User: A lone tyrosine sits among the leucines and isoleucines of this site on the SCP2 domain-containing protein from Sulfurihydrogenibium. How does my 84-residue minibinder meet that surface?

Target: MNQELHEIKSLIERINQEHISYLEGLNSKVLLEIHLKDGSSVFVEISKHGLKTVKPDLKKTIQNQVILSFKDLKKLIDNPSNILRFLTTGRVKVKGNIREIFEILENL

Starting binder: MDEIDKYWERLEKILEKLDNLDPNDSEELEEILDGLKPILRELIKARREAEERGDEEKAEMVQEIIFIIIIVRILMILRPPVNN

Predicted structure:
Amino acid sequence: MNQELHEIKSLIERINQEHISYLEGLNSKVLLEIHLKDGSSVFVEISKHGLKTVKPDLKKTIQNQVILSFKDLKKLIDNPSNILRFLTTGRVKVKGNIREIFEILENL
Amino acid sequence: MDEIDKYWERLEKILEKLDNLDPNDSEELEEILDGLKPILRELIKARREAEERGDEEKAEMVQEIIFIIIIVRILMILRPPVNN
């Protein structure tokens, strides 16, 4: 098993066990596309029910997507202020209707 | 100082707090994330007001800040605390 894939699956399990309450405000799904250093990609669905790995064909049905490498994901988790630079330099790509993403947080 | 610049300054302060957050302090993380809610509410109102008066340039600038806040909240959901 790829070491990065193992790390991602462990992260998903921890969030589902310990932090699922943070997802209760989501009204839509977000697809996280994570590029691994071996050239493969992992697709993670984020919803109010939790995180799960999914097949790539869900890119057709989930409009709101965040695309980045696992290396950059770890950097953003450690130092979130990098998000501004990563968006402007194209290290993080976002697809979708921004009003739909806004609706995810509107119940706050 | 422009209203937009004030929102950027508030966002930058929150990002700085997240960068300096003790990874074992889950209460502070929750407090910081809760602090994003009033900023988001203000931005939603500002965007709506700009749209109502036809100020599309300001509405887009405000929407950009809202977008970054949403991304930051998603990223912080992925950040597990380290507990010992």

Reply: Its third helix lays mostly nonpolar side chains across the site, reaching that tyrosine, target Y22, while the first two helices add flanking contacts. All structures and outcomes here come from a computational model, so they are plausible predictions that no experiment has checked. Each binder mutant is compared with its parent, the best design so far.

User: What do D19T, E51I and I70V do together?

Reply: The mutant ranks lower, and the model cannot place it reliably. In the parent, D19 on helix 1 hydrogen-bonds to the side chain and backbone of target S81, E51 grazes target R99, and I70 rests on target I101 and L105. Lost hydrogen bonds or thinner packing could each be responsible.

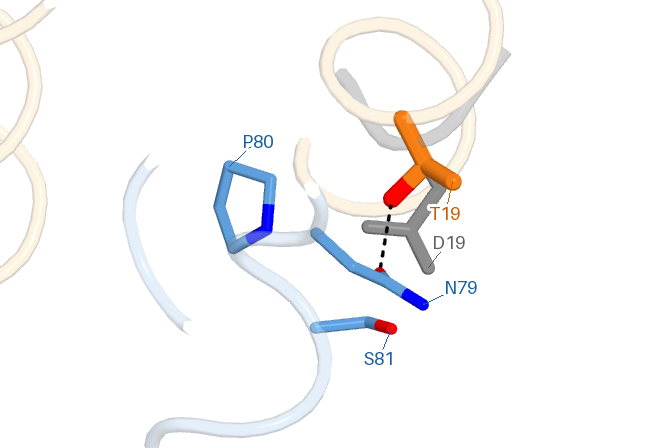
D19T near target N79, P80 and S81, with the old side chain gray, the new one orange and target residues blue. In every panel, a dashed line is a polar contact in that particular model; the text goes by what most predictions agree on, which may be fewer bonds.

User: And D19N, R47K and F67D?

Reply: This set underperforms in silico, again without a dependable pose. Asparagine removes the charge facing target S81, and lysine keeps a positive charge where R47 lies near target R99. F67D puts a carboxylate in place of a ring touching target V94, I98 and I101, probably a costly exchange, though it is not isolated.

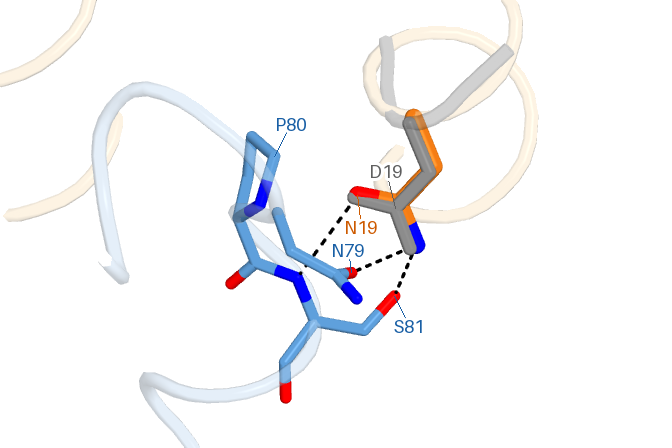
D19N beside target N79, P80 and S81.

User: How about L15F, I66L and R73K?

Reply: They are expected to hurt, and the binder's position becomes uncertain. The parent's L15 nestles against target P80, S81, I83 and L84, where a ring may not fit. I66 has no regular partner and R73 leans on target L105, but any of these mutations could contribute.

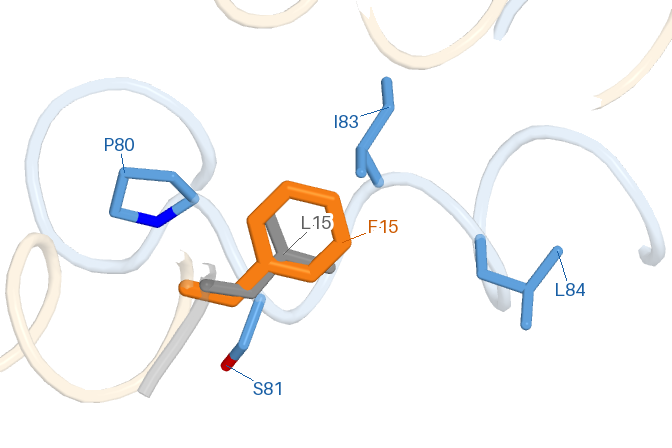
L15F with target P80, S81, I83 and L84.

User: What about I44R, R47Y and L78F?

Reply: Predicted affinity increases greatly, and this mutant becomes the parent. Near the end of helix 3, L78 touches only target I15, whereas F78 also reaches target L32, I46, L51 and I77, apparently filling a hydrophobic pocket. On helix 2, Y47 removes a positive charge near target R99 and lies against target I98 and F102. Position 44 trades target F102 for E106. The credit belongs to the set.

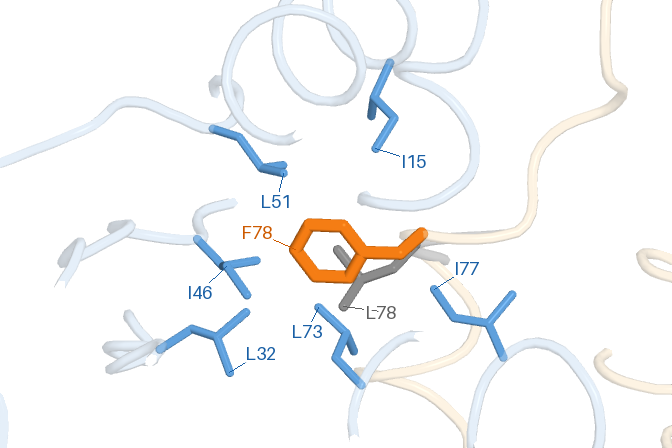
L78F among target I15, L32, I46, L51, L73 and I77.

User: What happens with I71Y, M76R and R79Y, all on helix 3?

Reply: They are predicted to destabilize the complex severely. Y71 keeps target I83 but exchanges L87 and V94 for V66 and L76. R76 loses methionine's contact with target P80, while position 79 still touches target I77. Bulk and charge may disrupt this close-fitting nonpolar face, and a new salt bridge from binder R44 to target E106 does not compensate.

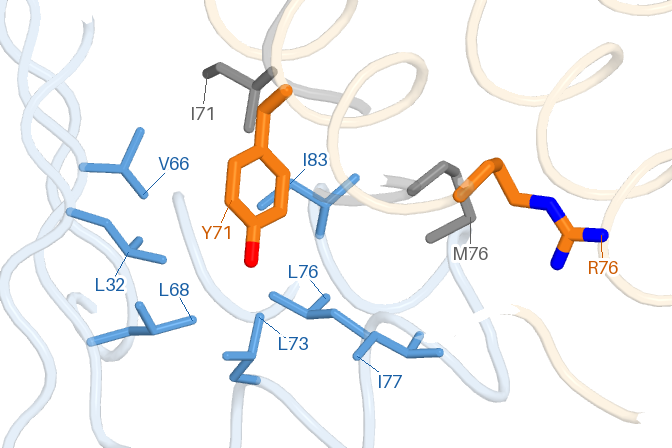
I71Y and M76R with target L32, V66, L68, L73, L76, I77 and I83.

User: And I68T alone?

Reply: It ranks about level, so the parent stays. Threonine keeps target L87 and swaps L84 for I83. Branched like isoleucine, it seems to preserve enough packing despite its hydroxyl.

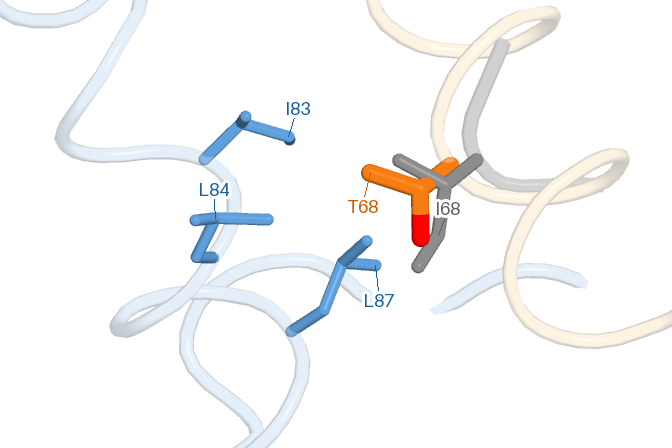
I68T next to target I83, L84 and L87.

User: What does D19T do by itself?

Reply: It ranks far lower. Threonine hydrogen-bonds to target N79 but gives up aspartate's bonds to S81. A carboxylate can accept hydrogen bonds from a backbone amide and a hydroxyl at once, and a bond to the neighboring residue appears to be a poor substitute.

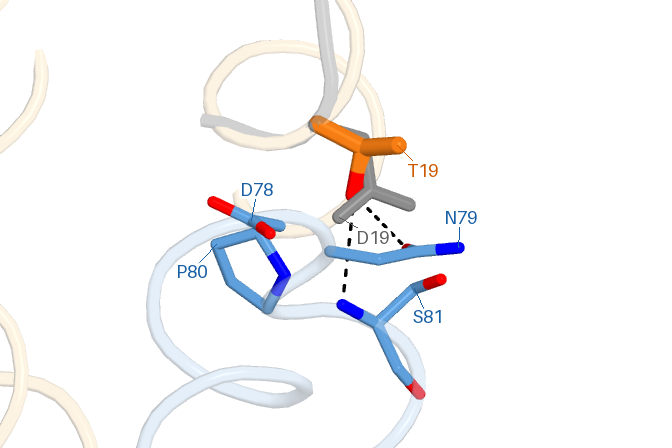
D19T with target D78, N79, P80 and S81.

User: And D19Y?

Reply: Predicted affinity decreases sharply, with no trustworthy pose to inspect. Tyrosine's hydroxyl sits at the far end of a large ring, presumably unable to reproduce aspartate's short reach to target S81.

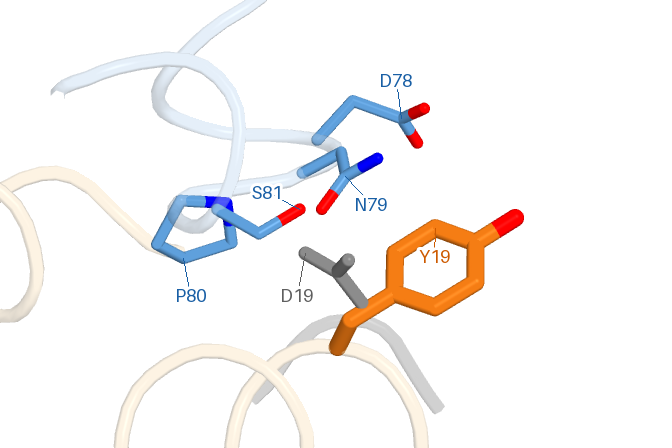
D19Y alongside target D78, N79, P80 and S81.

User: How do K37V, I71S and P80D fare?

Reply: The mutant underperforms badly in silico. V37 still touches target L108, and D80 adds a salt bridge to proline's contact with target R14. Serine at 71, however, only brushes target V94, where isoleucine also meets I83 and L87. That lost packing is a plausible cause, though the mutations are not separated.

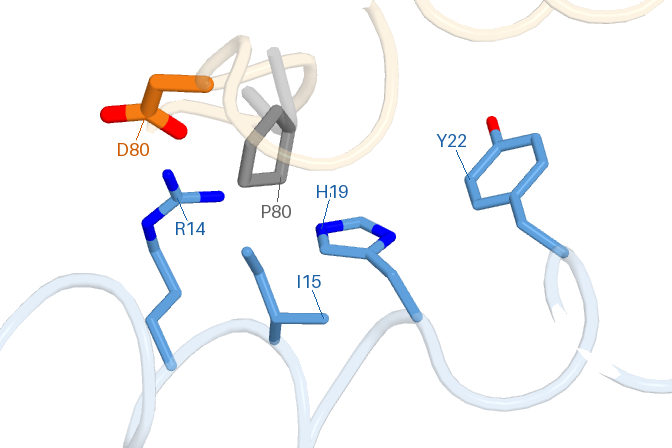
P80D near target R14, I15, H19 and Y22.

User: What about F67W?

Reply: Predicted affinity is essentially unchanged, and the parent keeps F67. Tryptophan retains target V94 and I101 and spreads onto N64, K95 and G96. There seems to be room for a larger ring, but little reward for covering these more polar neighbors.

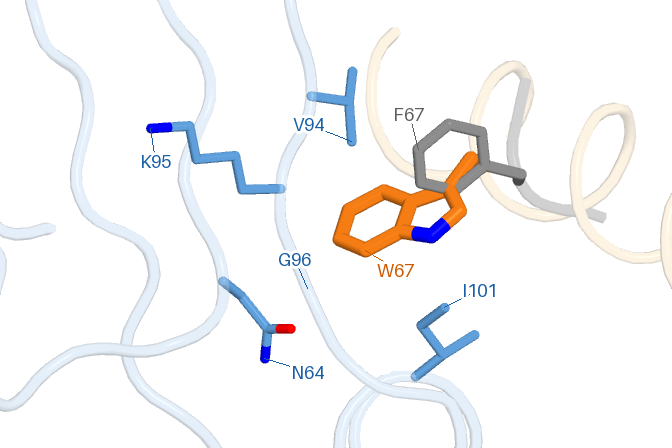
F67W against target N64, V94, K95, G96 and I101.

User: And V82A, in the binder's tail?

Reply: It is expected to help, and it is carried forward. Valine and alanine both only skim target R14, so the local contacts do not explain the gain. Elsewhere, binder L29 meets target Y22 and binder R73 meets target L105, which may reflect a small adjustment in fit.

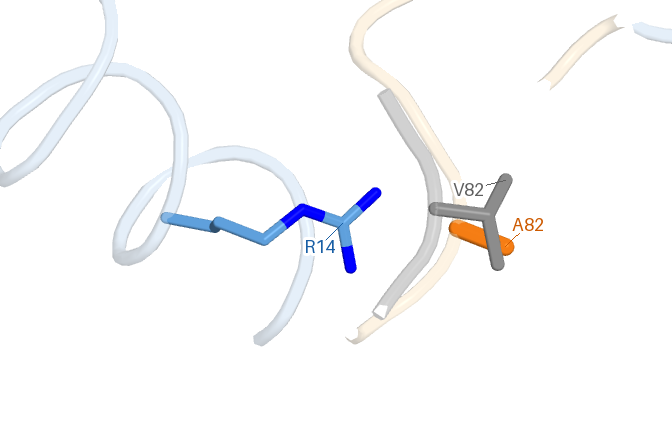
V82A beside target R14.

User: What does F78Q do?

Reply: It is predicted to destabilize the complex greatly, leaving no credible pose. The parent's ring sits among target L11, I15, L32, I46, L51 and I77, which offer a polar amide little to bond with. This suggests that the pocket needs a hydrophobic occupant, though it does not measure phenylalanine's advantage over leucine.

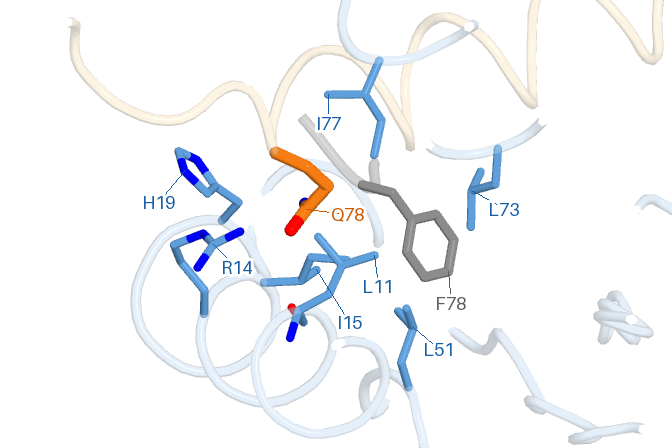
F78Q with target L11, R14, I15, H19, L51, L73 and I77.

User: And L15H, on helix 1?

Reply: This ranks much lower, and the model settles on no clear arrangement. Leucine fits against target P80, S81 and I83, where histidine is both more polar and more rigid. The mutant containing L15F also falls, so a ring may simply be the wrong shape here.

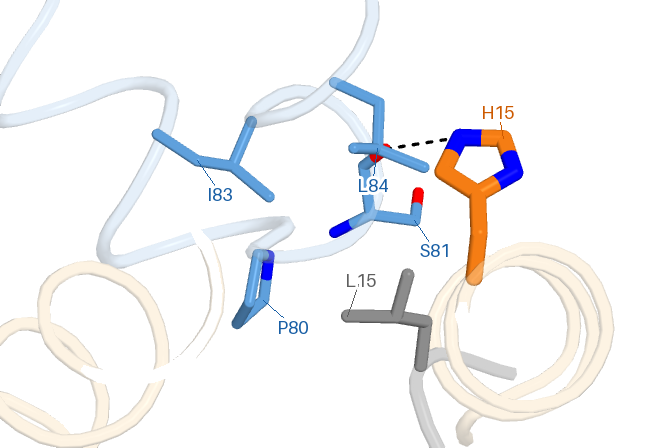
L15H near target P80, S81, I83 and L84.

User: How about S26Q, I77A and P80L?

Reply: Together they are expected to hurt a great deal. Position 26 has no lasting target contact either way. A77 touches target Y22 but loses isoleucine's hold on I15, L23 and L51. L80 keeps target H19, leaves L11, and gains Y22 and a backbone hydrogen bond to R14. The whole binder shifts, perhaps because alanine leaves a gap or because proline no longer constrains the backbone.

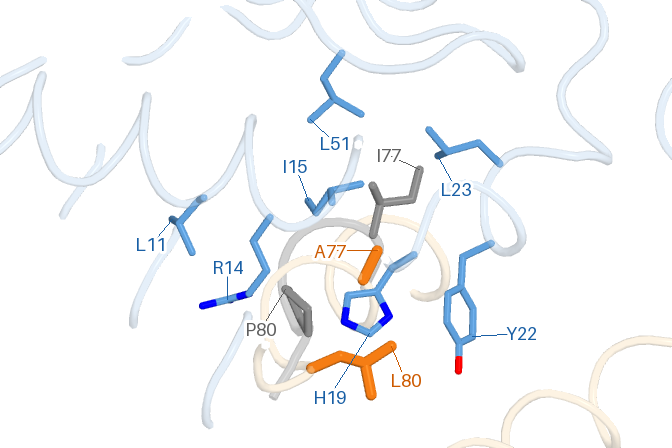
P80L and I77A with target L11, R14, I15, H19, Y22, L23 and L51.

User: What about P81A?

Reply: It outperforms the parent in silico and takes its place. Alanine keeps the backbone hydrogen bond to target R14 and lies against R14 and I15, whereas proline touches H19. Binder L33 and P80 also gain target Y22, although contacts with target L11 disappear. Removing the proline ring may let the end of helix 3 settle more comfortably.

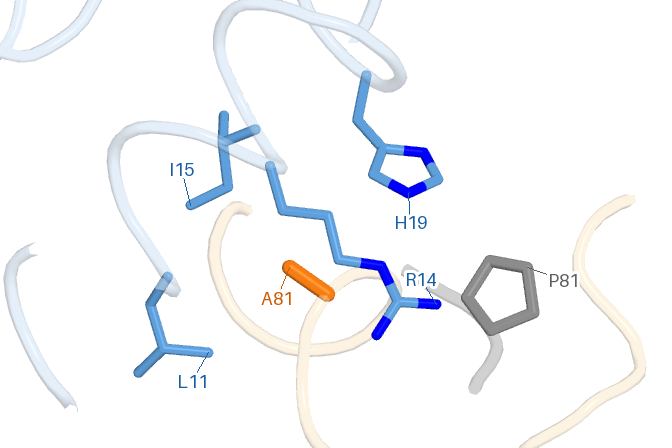
P81A with target L11, R14, I15 and H19, the old binder laid onto the new pose.

User: And R44A, P80N and A81E?

Reply: Predicted affinity decreases steeply. A44 still touches target F102 and L105 but loses the hydrogen bond that arginine makes to the L105 backbone in this parent. N80 trades packing on target H19 and Y22 for a hydrogen bond to H19. E81 bonds to target H19 and forms a salt bridge with R14, yet approaches the like-charged E18. Binder L29 and L33 also leave target Y22, so the new polar contacts may not repay the losses.

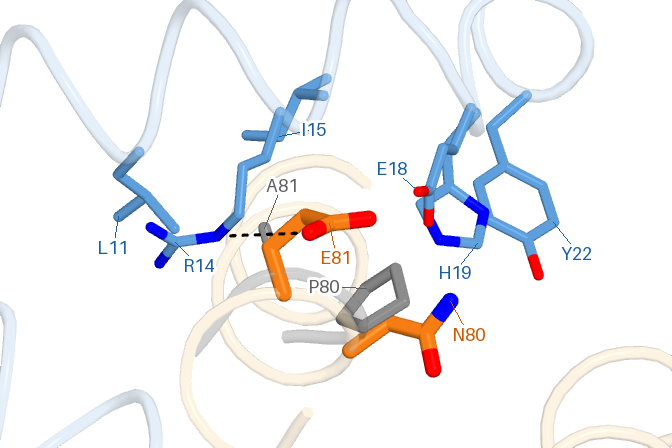
A81E and P80N among target L11, R14, I15, E18, H19 and Y22.

User: What does L43N do on helix 2?

Reply: The mutant ranks lower. Neither residue makes sustained contact with the target, so the interface offers no explanation. Asparagine is a poorer helix former than leucine and might weaken the binder's own fold.

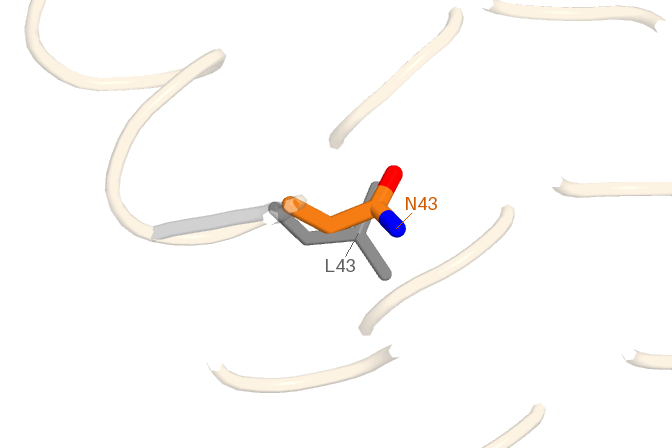
L43N, with no target residue close enough to be drawn.

User: And I77L?

Reply: It is predicted to destabilize the complex markedly. Leucine keeps target L23 but exchanges I15 for Y22, while binder L29 and L33 lose that tyrosine. The mutant containing I77A shows a similar move away from target I15, suggesting that isoleucine's branching matters as well as its size.

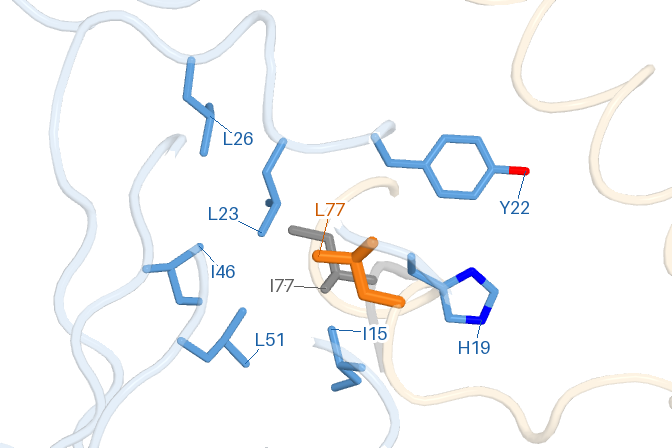
I77L with target I15, H19, Y22, L23, L26, I46 and L51.

User: How does D19M fare?

Reply: It underperforms in silico by a wide margin. Methionine touches target S81 but makes none of aspartate's hydrogen bonds. As with threonine, losing those bonds is the likeliest explanation.

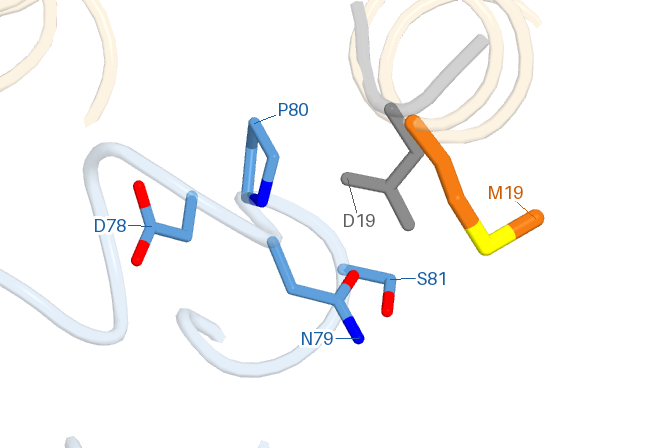
D19M near target D78, N79, P80 and S81.

User: Which design comes out best overall?

Reply: The one carrying I44R, R47Y, L78F, P81A and V82A. It ranks far higher than the start, and the model is confident in its interface.

Final binder: MDEIDKYWERLEKILEKLDNLDPNDSEELEEILDGLKPILRELRKAYREAEERGDEEKAEMVQEIIFIIIIVRILMIFRPAANN

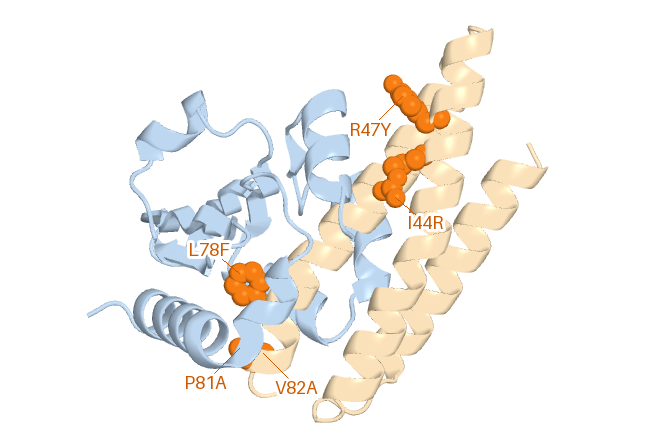
The whole final complex, with the target pale blue, the binder pale orange and side chains that differ from the start as orange spheres.

User: So what does this target want from a binder?

Reply: The predictions favor well-fitted hydrophobic side chains with a precise polar anchor. On the binder, they favor phenylalanine at 78 in the pocket of target I15, L32, I46, L51 and I77, isoleucine at 77 against target I15 and L23, and leucine at 15 against target P80. The anchor is aspartate at 19, hydrogen-bonded to target S81.

Small alanines suit binder positions 81 and 82, while 67 accepts tryptophan and 68 accepts threonine without gain. Evidence from combined mutations also supports binder I71 on target I83, L87 and V94, binder R44 and Y47 on target F102, and binder P80 beside target Y22.

The predictions argue against replacing binder D19, putting polar residues at 15, 43 or 78, or reshaping 77. New salt bridges to target R14 do not rescue mutants that give up packing elsewhere.